# A nanobody against an Acidobacteriota alpha/beta hydrolase

The surface this nanobody covered was mostly loop: one stretch running out of a helix, a second carrying two acidic side chains around a phenylalanine, and the C-terminal tail of the target, an alpha/beta hydrolase from an Acidobacteriota bacterium. All structures were predictions, and every binding outcome was computed from them, not measured.

Target sequence: MEQKVLLLHGMGRTRGSLRNAARRLEALGWHTRRVGYPSLTRPIERLAEHVAEKIRGETARLHFVTHSLGGLVLRRLLHSHRPVNLGRVVMLAPPNRGSRLARRLSRVGRVVPAVRQLALSEEELARLLGPIDFELLVVAGTRGVGPLRWLDTTASDGIVTVDETFAGRFGDTFVVRRGHTFIMNSPEVLARIDQFLREGSG

Starting nanobody: EVQLQASGGGLVQPGGSLRLSCAASGISVSIVNLSWYRQAPGKQREVVATITISGYKAYQDSVEGRFTISRDMAKNTVYLQMNSLKPEDTAVYFCNARLLRRRARDYWGQGTQVTVSS

This is the structural model for those sequences.
């Protein structure tokens, strides 16, 4: 049986965070691969093309664990270059409905292309990303330390609110008392990821 | 009761064509992801083609350009048109329906044998 877990990083410098998650998943028996992409210089559709090129020729069943922006890059990839061998998808703190923080930042200056796209209307973003037609677990955080905490009190991980992670009625959601940056380091989150990748929603 | 009934297998010469059918009952083909799998003797079952609920079609590299997955909503049936068949396409073929609700469920058809030989 050949299965792999591909890990997609979020925006900017999330160094080390998915490395630890990958190590722990490997200790649980998973073969993992971290796939990088140039999150600061390209719009989401170009980032998705970049990842699609990197995973060409993979014959194993491909599960995905994504953080933040990485979830939207994956959605676009699956909308335009879906691998026939797709497994299950876990999205950690994904801004599926866009981001209030991104909309705020876009008003006050230039932002990188992918951040600008998080400021799109919910309808425009959904057209870019495509439908949810795969098995999905969304993990959302409620213990935020970050700029979103100073902007409003909506339940959030400090960067993305719980409602911004919502993927519609086809995904399952697991809410934890964790912040945005290190949500994947929680043993509770890792145990839920492992269970979902093995058994699906259950 | 959900049932998937696969048919259309047989013996064919290299370069020939076959059309597999999988009739569904108890569930609409419009609300599931539909896949064809195959299993050759001594090998693991592998996915050959998928059509998603949104209509997106994906293929294994070895069959892309030769095989076409499709569905007919009126007949509640999924098809695999297999052209330019090769000996390595010899396998038992299975249809699969996956319901992507909160608790995803798989439904499997019985296999149909495809043999490509001279």
């Amino acid at each position: 049986m050949e299965q792999k877990v591909l890990l997609l990083h979020g925006m900017g410098r999330t160094r080390g965070s998915l490395r630890n998650a990958a190590r722990r998943l490997e200790a649980l028996g998973w073969h993992t691969r971290r796939v990088g992409y140039p999150s600061l210089t390209r719009p989401i559709e170009r980032l998705a093309e970049h990842v699609a090129e990197k995973i060409r020729g993979e014959t194993a069943r491909l599960h995905f664990v994504t953080h933040s922006l990485g979830g939207l890059v994956l959605r676009r990839l699956l909308h335009s270059h879906r691998p026939v061998n797709l497994g299950r998808v876990v999205m950690l703190a994904p801004p599926n409905r866009g981001s209030r923080l991104a909309r705020r930042l876009s008003r006050v200056g230039r932002v990188v292309p992918a951040v600008r796209q998080l400021a799109l209307s919910e309808e425009e973003l959904a057209r870019l990303l495509g439908p949810i037609d795969f098995e999905l677990l969304v993990v959302a955080g409620t213990r935020g330390v970050g700029p979103l905490r100073w902007l409003d009190t909506t339940a959030s991980d400090g960067i993305v609110t719980v409602d911004e992670t919502f993927a519609g009625r086809f995904g399952d959601t697991f809410v934890v008392r964790r912040g945005h940056t290190f949500i994947m380091n929680s043993p509770e989150v890792l145990a839920r990821i492992d269970q979902f990748l093995r058994e699906g929603s259950g | 009761e959900v049932q998937l009934q696969a048919s259309g297998g047989g013996l064919v010469q290299p370069g020939g064509s076959l059309r597999l059918s999988c009739a569904a009952s108890g569930i609409s083909v419009s609300i599931v992801n539909l896949s064809w799998y195959r299993q050759a003797p001594g090998k693991q079952r592998e996915v050959v083609a998928t059509i998603t609920i949104s209509g997106y079609k994906a293929y294994q590299d070895s069959v892309e350009g030769r095989f076409t997955i499709s569905r007919d909503m009126a007949k509640n049936t999924v098809y695999l048109q297999m052209n330019s068949l090769k000996p390595e396409d010899t396998a038992v073929y299975f249809c699969n329906a996956r319901l992507l609700r909160r608790r995803a469920r798989d439904y499997w058809g019985q296999g149909t044998q495809v043999t490509v030989s001279s």

Residues are numbered sequentially along each chain, not by an antibody scheme. At the start, the nanobody's CDR1 and CDR2 converged on target D133, while CDR2 and framework V47 covered target H79 to N85. CDR3 lay along target D133 to E135 and reached S201. Each design was made from, and compared with, the best so far, called the baseline.

1. R98K and L100I, both in CDR3, were together predicted to improve binding. Lysine kept the salt bridge to target E135 without the arginine's close approach to target R61, and isoleucine packed on target D133 and F134 as leucine had. Framework Q44 gained a hydrogen bond to the target M1 backbone, while binder T52 and I53 lost contact with D133. Relief of charge repulsion is a plausible explanation, though neither mutation was isolated. Both entered the baseline.

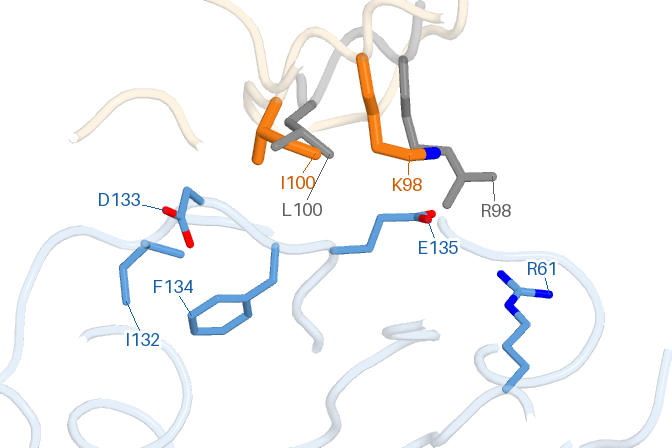
R98K and L100I near target R61 and D133 to E135, with old side chains gray, new ones orange and target residues blue. Only one of the repeated predictions is pictured each time, with dashes for its possible hydrogen bonds; the discussion ignores those that don't recur across predictions.

2. With Y56V in CDR2, computed binding went up. The tyrosine had packed against target S80, H81 and R82 and hydrogen-bonded to the S80 backbone, whereas valine only grazed L78, H79 and R82. However, binder T52 regained its packing on target D133, and binder S54 settled against P131. Shedding the ring may have let CDR2 seat better. V56 was kept.

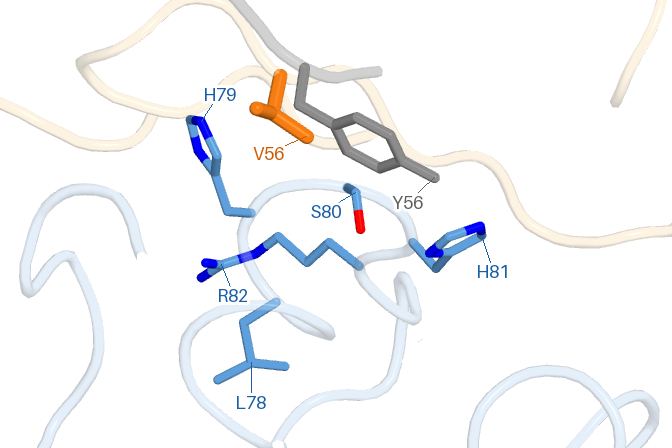
Y56V beside target L78 to R82.

3. N33P in CDR1 and S54Y in CDR2 were predicted to bind much worse as a pair. Proline packed on target D133 but, having no donor, could not replace the asparagine's hydrogen bond to that backbone. Tyrosine added target H79 to the serine's contact with P131, while binder T52 came off D133. Either mutation could have been responsible, and the baseline stood.

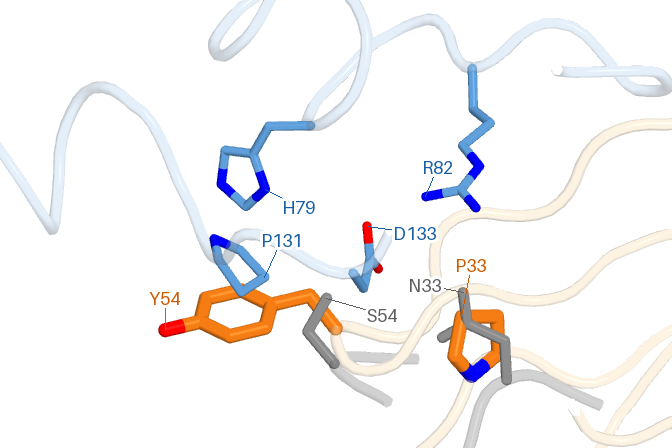
N33P and S54Y with target H79, R82, P131 and D133.

4. S54D with A58G, both in CDR2, sent computed binding sharply down. No reliable pose emerged, so new contacts could not be read. Aspartate may have brought a negative charge too near target D133, and glycine removed the methyl group that had rested on target R82 and V84. Neither was retained.

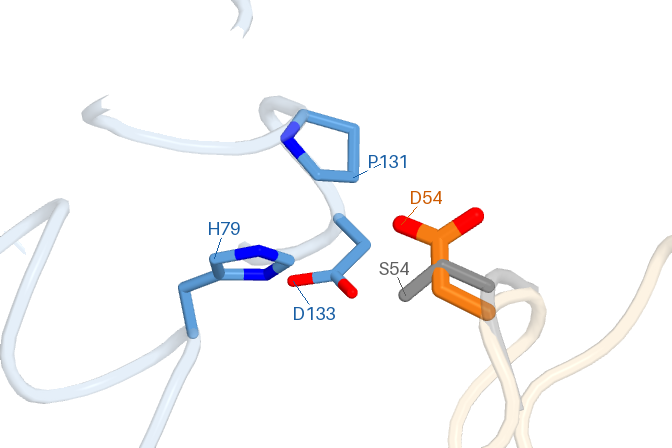
S54D near target H79, P131 and D133.

5. S54L alone was computed to be highly unfavorable. Serine had fitted against target P131, but with leucine the complex could not be modelled with confidence. Since aspartate and tyrosine had also appeared in rejected designs, this CDR2 position probably suited only a small side chain.

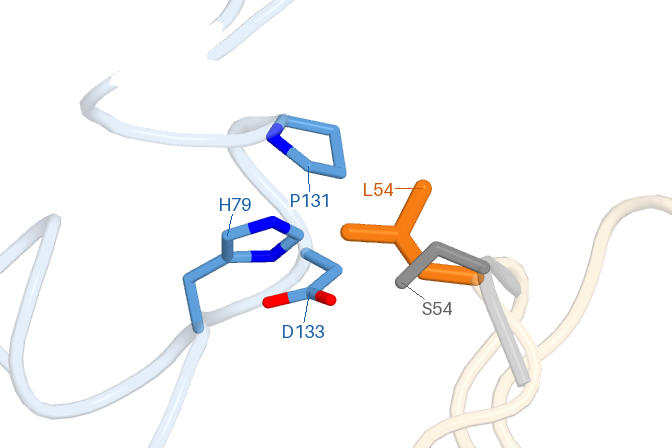
S54L laid onto the earlier pose, beside target H79, P131 and D133.

6. The CDR3 mutation I100Q was predicted to impair binding severely. Glutamine preserved the packing on target D133 and F134 and even added a hydrogen bond to the E135 backbone, although binder R103 left target S201. The contacts hardly explain so large a drop; burying an amide against phenylalanine may have cost more than the bond returned. Isoleucine stayed.

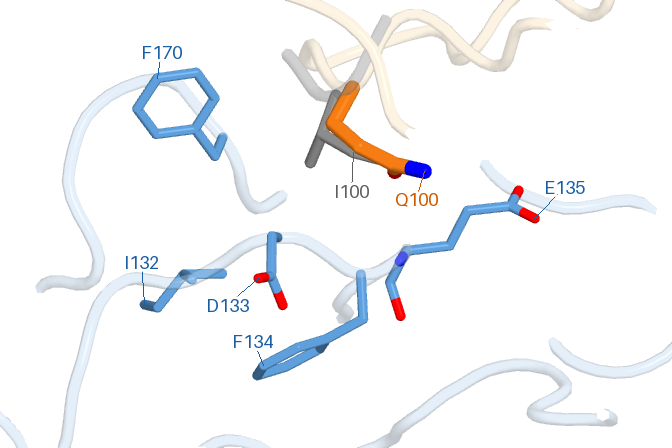
I100Q alongside target I132 to E135 and F170.

7. Computed binding went far down with T50E in CDR2. Threonine had only brushed target V84, and glutamate found no stable partner. The whole pose shifted, breaking the links from binder Q44, K98 and R102 to target M1, E135 and S201, respectively. A long, charged side chain was apparently hard to accommodate beside that valine, and it was dropped.

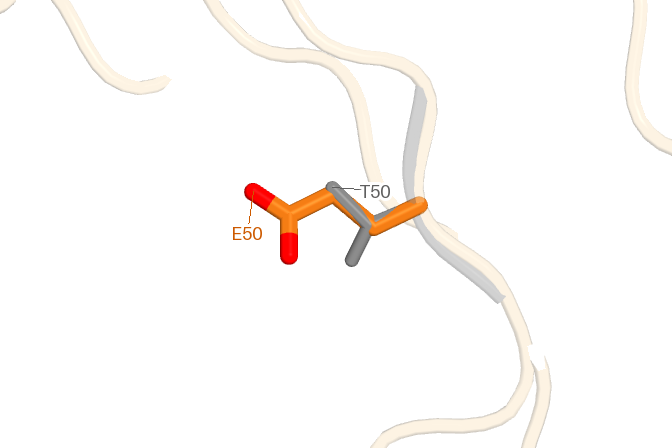
T50E, with the old binder laid onto the new pose and no target residue close enough to draw.

8. T50W, at the same position, was also predicted to bind far more weakly. The light touch on target V84 gave way to a complex with no dependable pose. Taken with glutamate, this suggested that the threonine had little room to grow, so it remained.

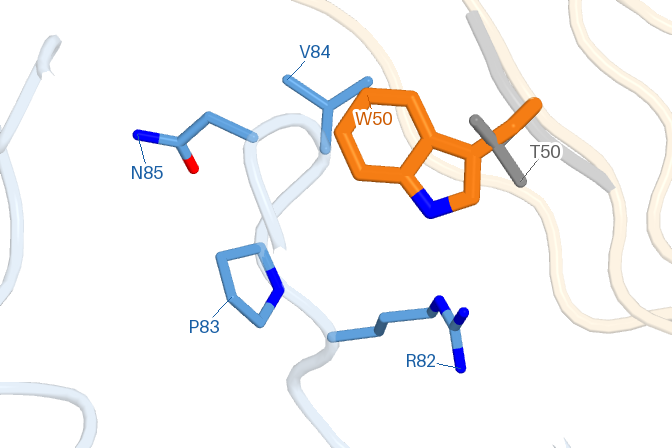
T50W laid onto the earlier pose, next to target R82 to N85.

9. The design carrying I53R in CDR2 was predicted to bind more tightly. Isoleucine had merely packed on target D133, whereas arginine formed a salt bridge with it and hydrogen-bonded to the I132 backbone. Binder S54 also gained a hydrogen bond to D133 and V56 packed on target R82, though I100 slipped off D133. A long, positive donor seemed well matched to this acidic loop, and R53 joined the baseline.

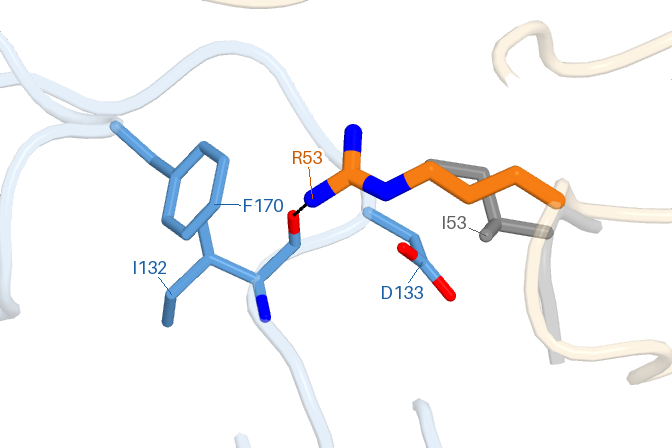
I53R with target I132, D133 and F170.

10. Combining V56Y and A58N in CDR2 was computed to be strongly unfavorable. Where valine and alanine had simply packed, tyrosine hydrogen-bonded to the backbone of target S80 and R82, and asparagine to that of R82 and P83. Meanwhile, binder R53 lost its salt bridge to target D133 and S54 its hydrogen bond. The larger pair may have drawn CDR2 toward one loop at the other's expense, and was discarded.

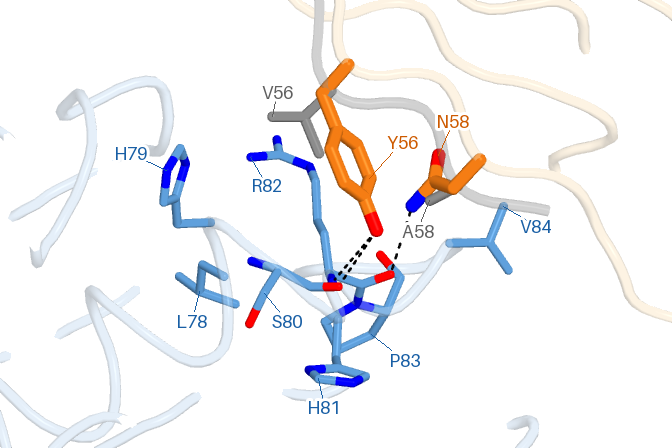
V56Y and A58N along target L78 to V84.

11. R53I in CDR2, paired with A104N in CDR3, was predicted to bind worse. Asparagine added a hydrogen bond to target E135, which alanine had only packed against. Isoleucine, however, held no steady contact in place of the arginine's bonds to target I132 and D133, and binder S54 let go of D133. Given design 9, losing arginine was the likelier cause. The baseline was unchanged.

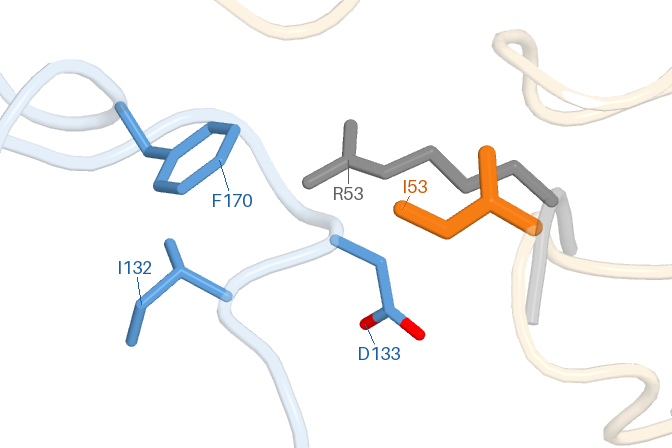
R53I near target I132, D133 and F170.

12. For N33W in CDR1, computed binding fell steeply. Tryptophan packed on target R82 and L86 but gave up the hydrogen bond to the D133 backbone. Proline had forfeited the same bond in design 3, suggesting that this small polar anchor mattered more than added surface. Asparagine was retained.

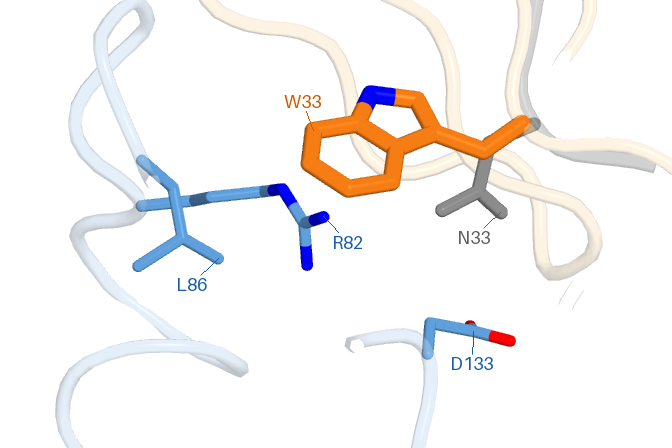
N33W among target R82, L86 and D133.

13. I100L in CDR3 left predicted binding essentially unchanged. Leucine spread across target D133, F134 and E135, where isoleucine had touched only F134, while framework V47 lost target N85. Either branched hydrophobic residue seemed to serve, and the baseline kept isoleucine.

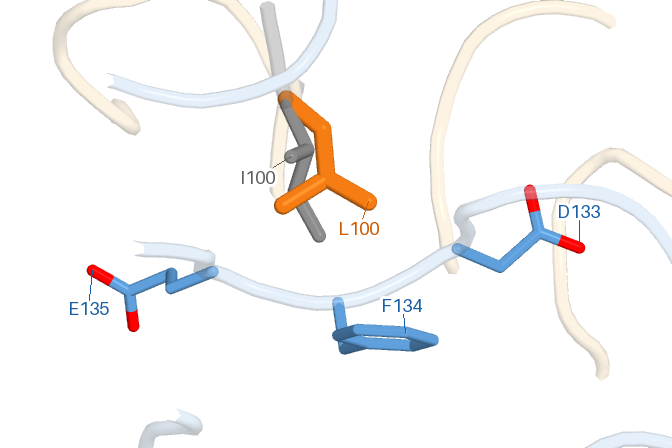
I100L against target D133, F134 and E135.

14. Two CDR3 mutations, I100N and A104K, were predicted to impair binding greatly. The old side chains had packed on target F134 and E135, respectively, and no trustworthy pose showed what replaced those contacts. The result echoed the amide in design 6, but lysine could have contributed too. Neither went forward.

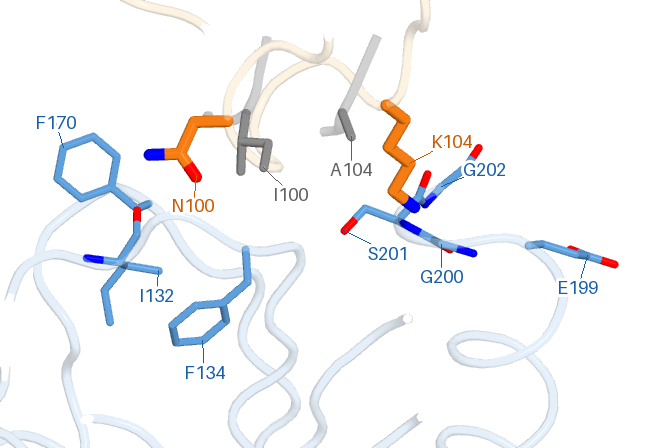
I100N and A104K laid onto the earlier pose, near target I132, F134, F170 and E199 to G202.

15. With R53I and A58S in CDR2, computed binding went down. Serine kept alanine's packing on target V84 and hydrogen-bonded to the R82 backbone, but isoleucine scarcely reached target D133, and binder S54 again lost its bond there. As in design 11, a new hydrogen bond elsewhere apparently did not make up for the missing arginine. The baseline held.

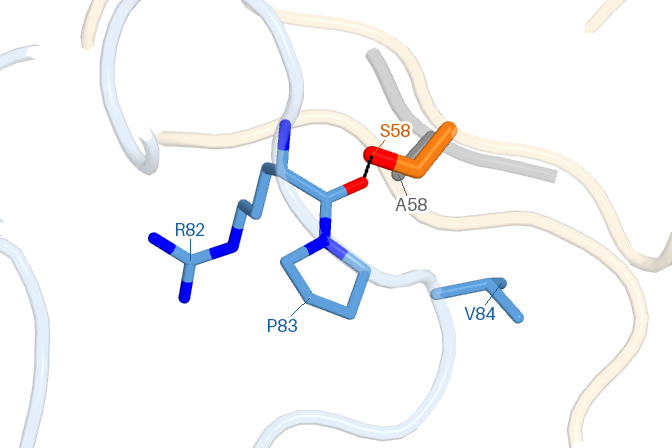
A58S beside target R82, P83 and V84.

16. V56P in CDR2 was predicted to bind more weakly. Valine's packing on target R82 was replaced by a glancing contact with H79. Proline may have offered too little reach or constrained the backbone awkwardly, and valine stayed.

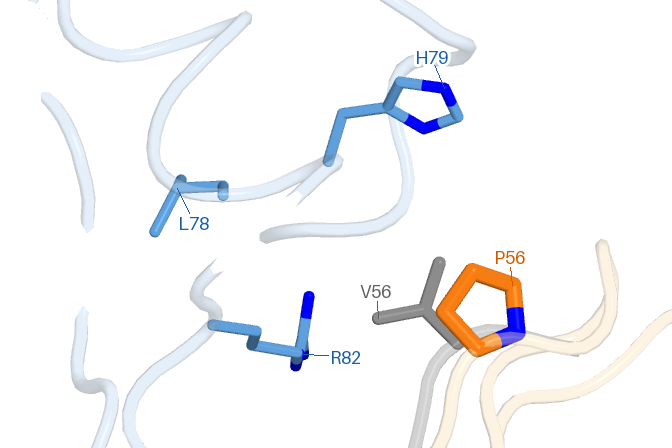
V56P near target L78, H79 and R82.

The best design overall was design 9, carrying I53R, Y56V, R98K and L100I. It was predicted to bind far better than the starting nanobody, with a confidently modelled interface.

Final nanobody: EVQLQASGGGLVQPGGSLRLSCAASGISVSIVNLSWYRQAPGKQREVVATITRSGVKAYQDSVEGRFTISRDMAKNTVYLQMNSLKPEDTAVYFCNAKLIRRRARDYWGQGTQVTVSS

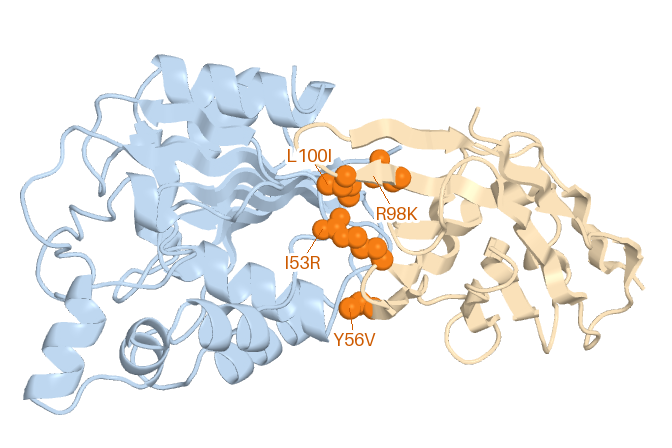
The final complex, with the target pale blue, the binder pale orange and side chains that differ from the start as orange spheres.

For this target, the predictions favored a binder anchored on the loop from I132 to E135. Around target D133, that meant arginine at binder position 53 for the salt bridge, with N33, T52 and S54 supplying hydrogen bonds. Target F134 suited isoleucine or leucine at binder position 100, and target E135 was paired with a positive residue at 98, where lysine avoided target R61. Against target R82 to N85, modest side chains were favored: binder V47, T50, V56 and A58. Binder Q44, R102 and R103 secured the edges at the target's termini.

The predictions argued against bulk at binder positions 33, 50 and 54, glutamate at 50, tyrosine or proline at 56, and an amide at 100. Extra hydrogen bonds elsewhere did not improve computed binding in designs that loosened the hold on target D133.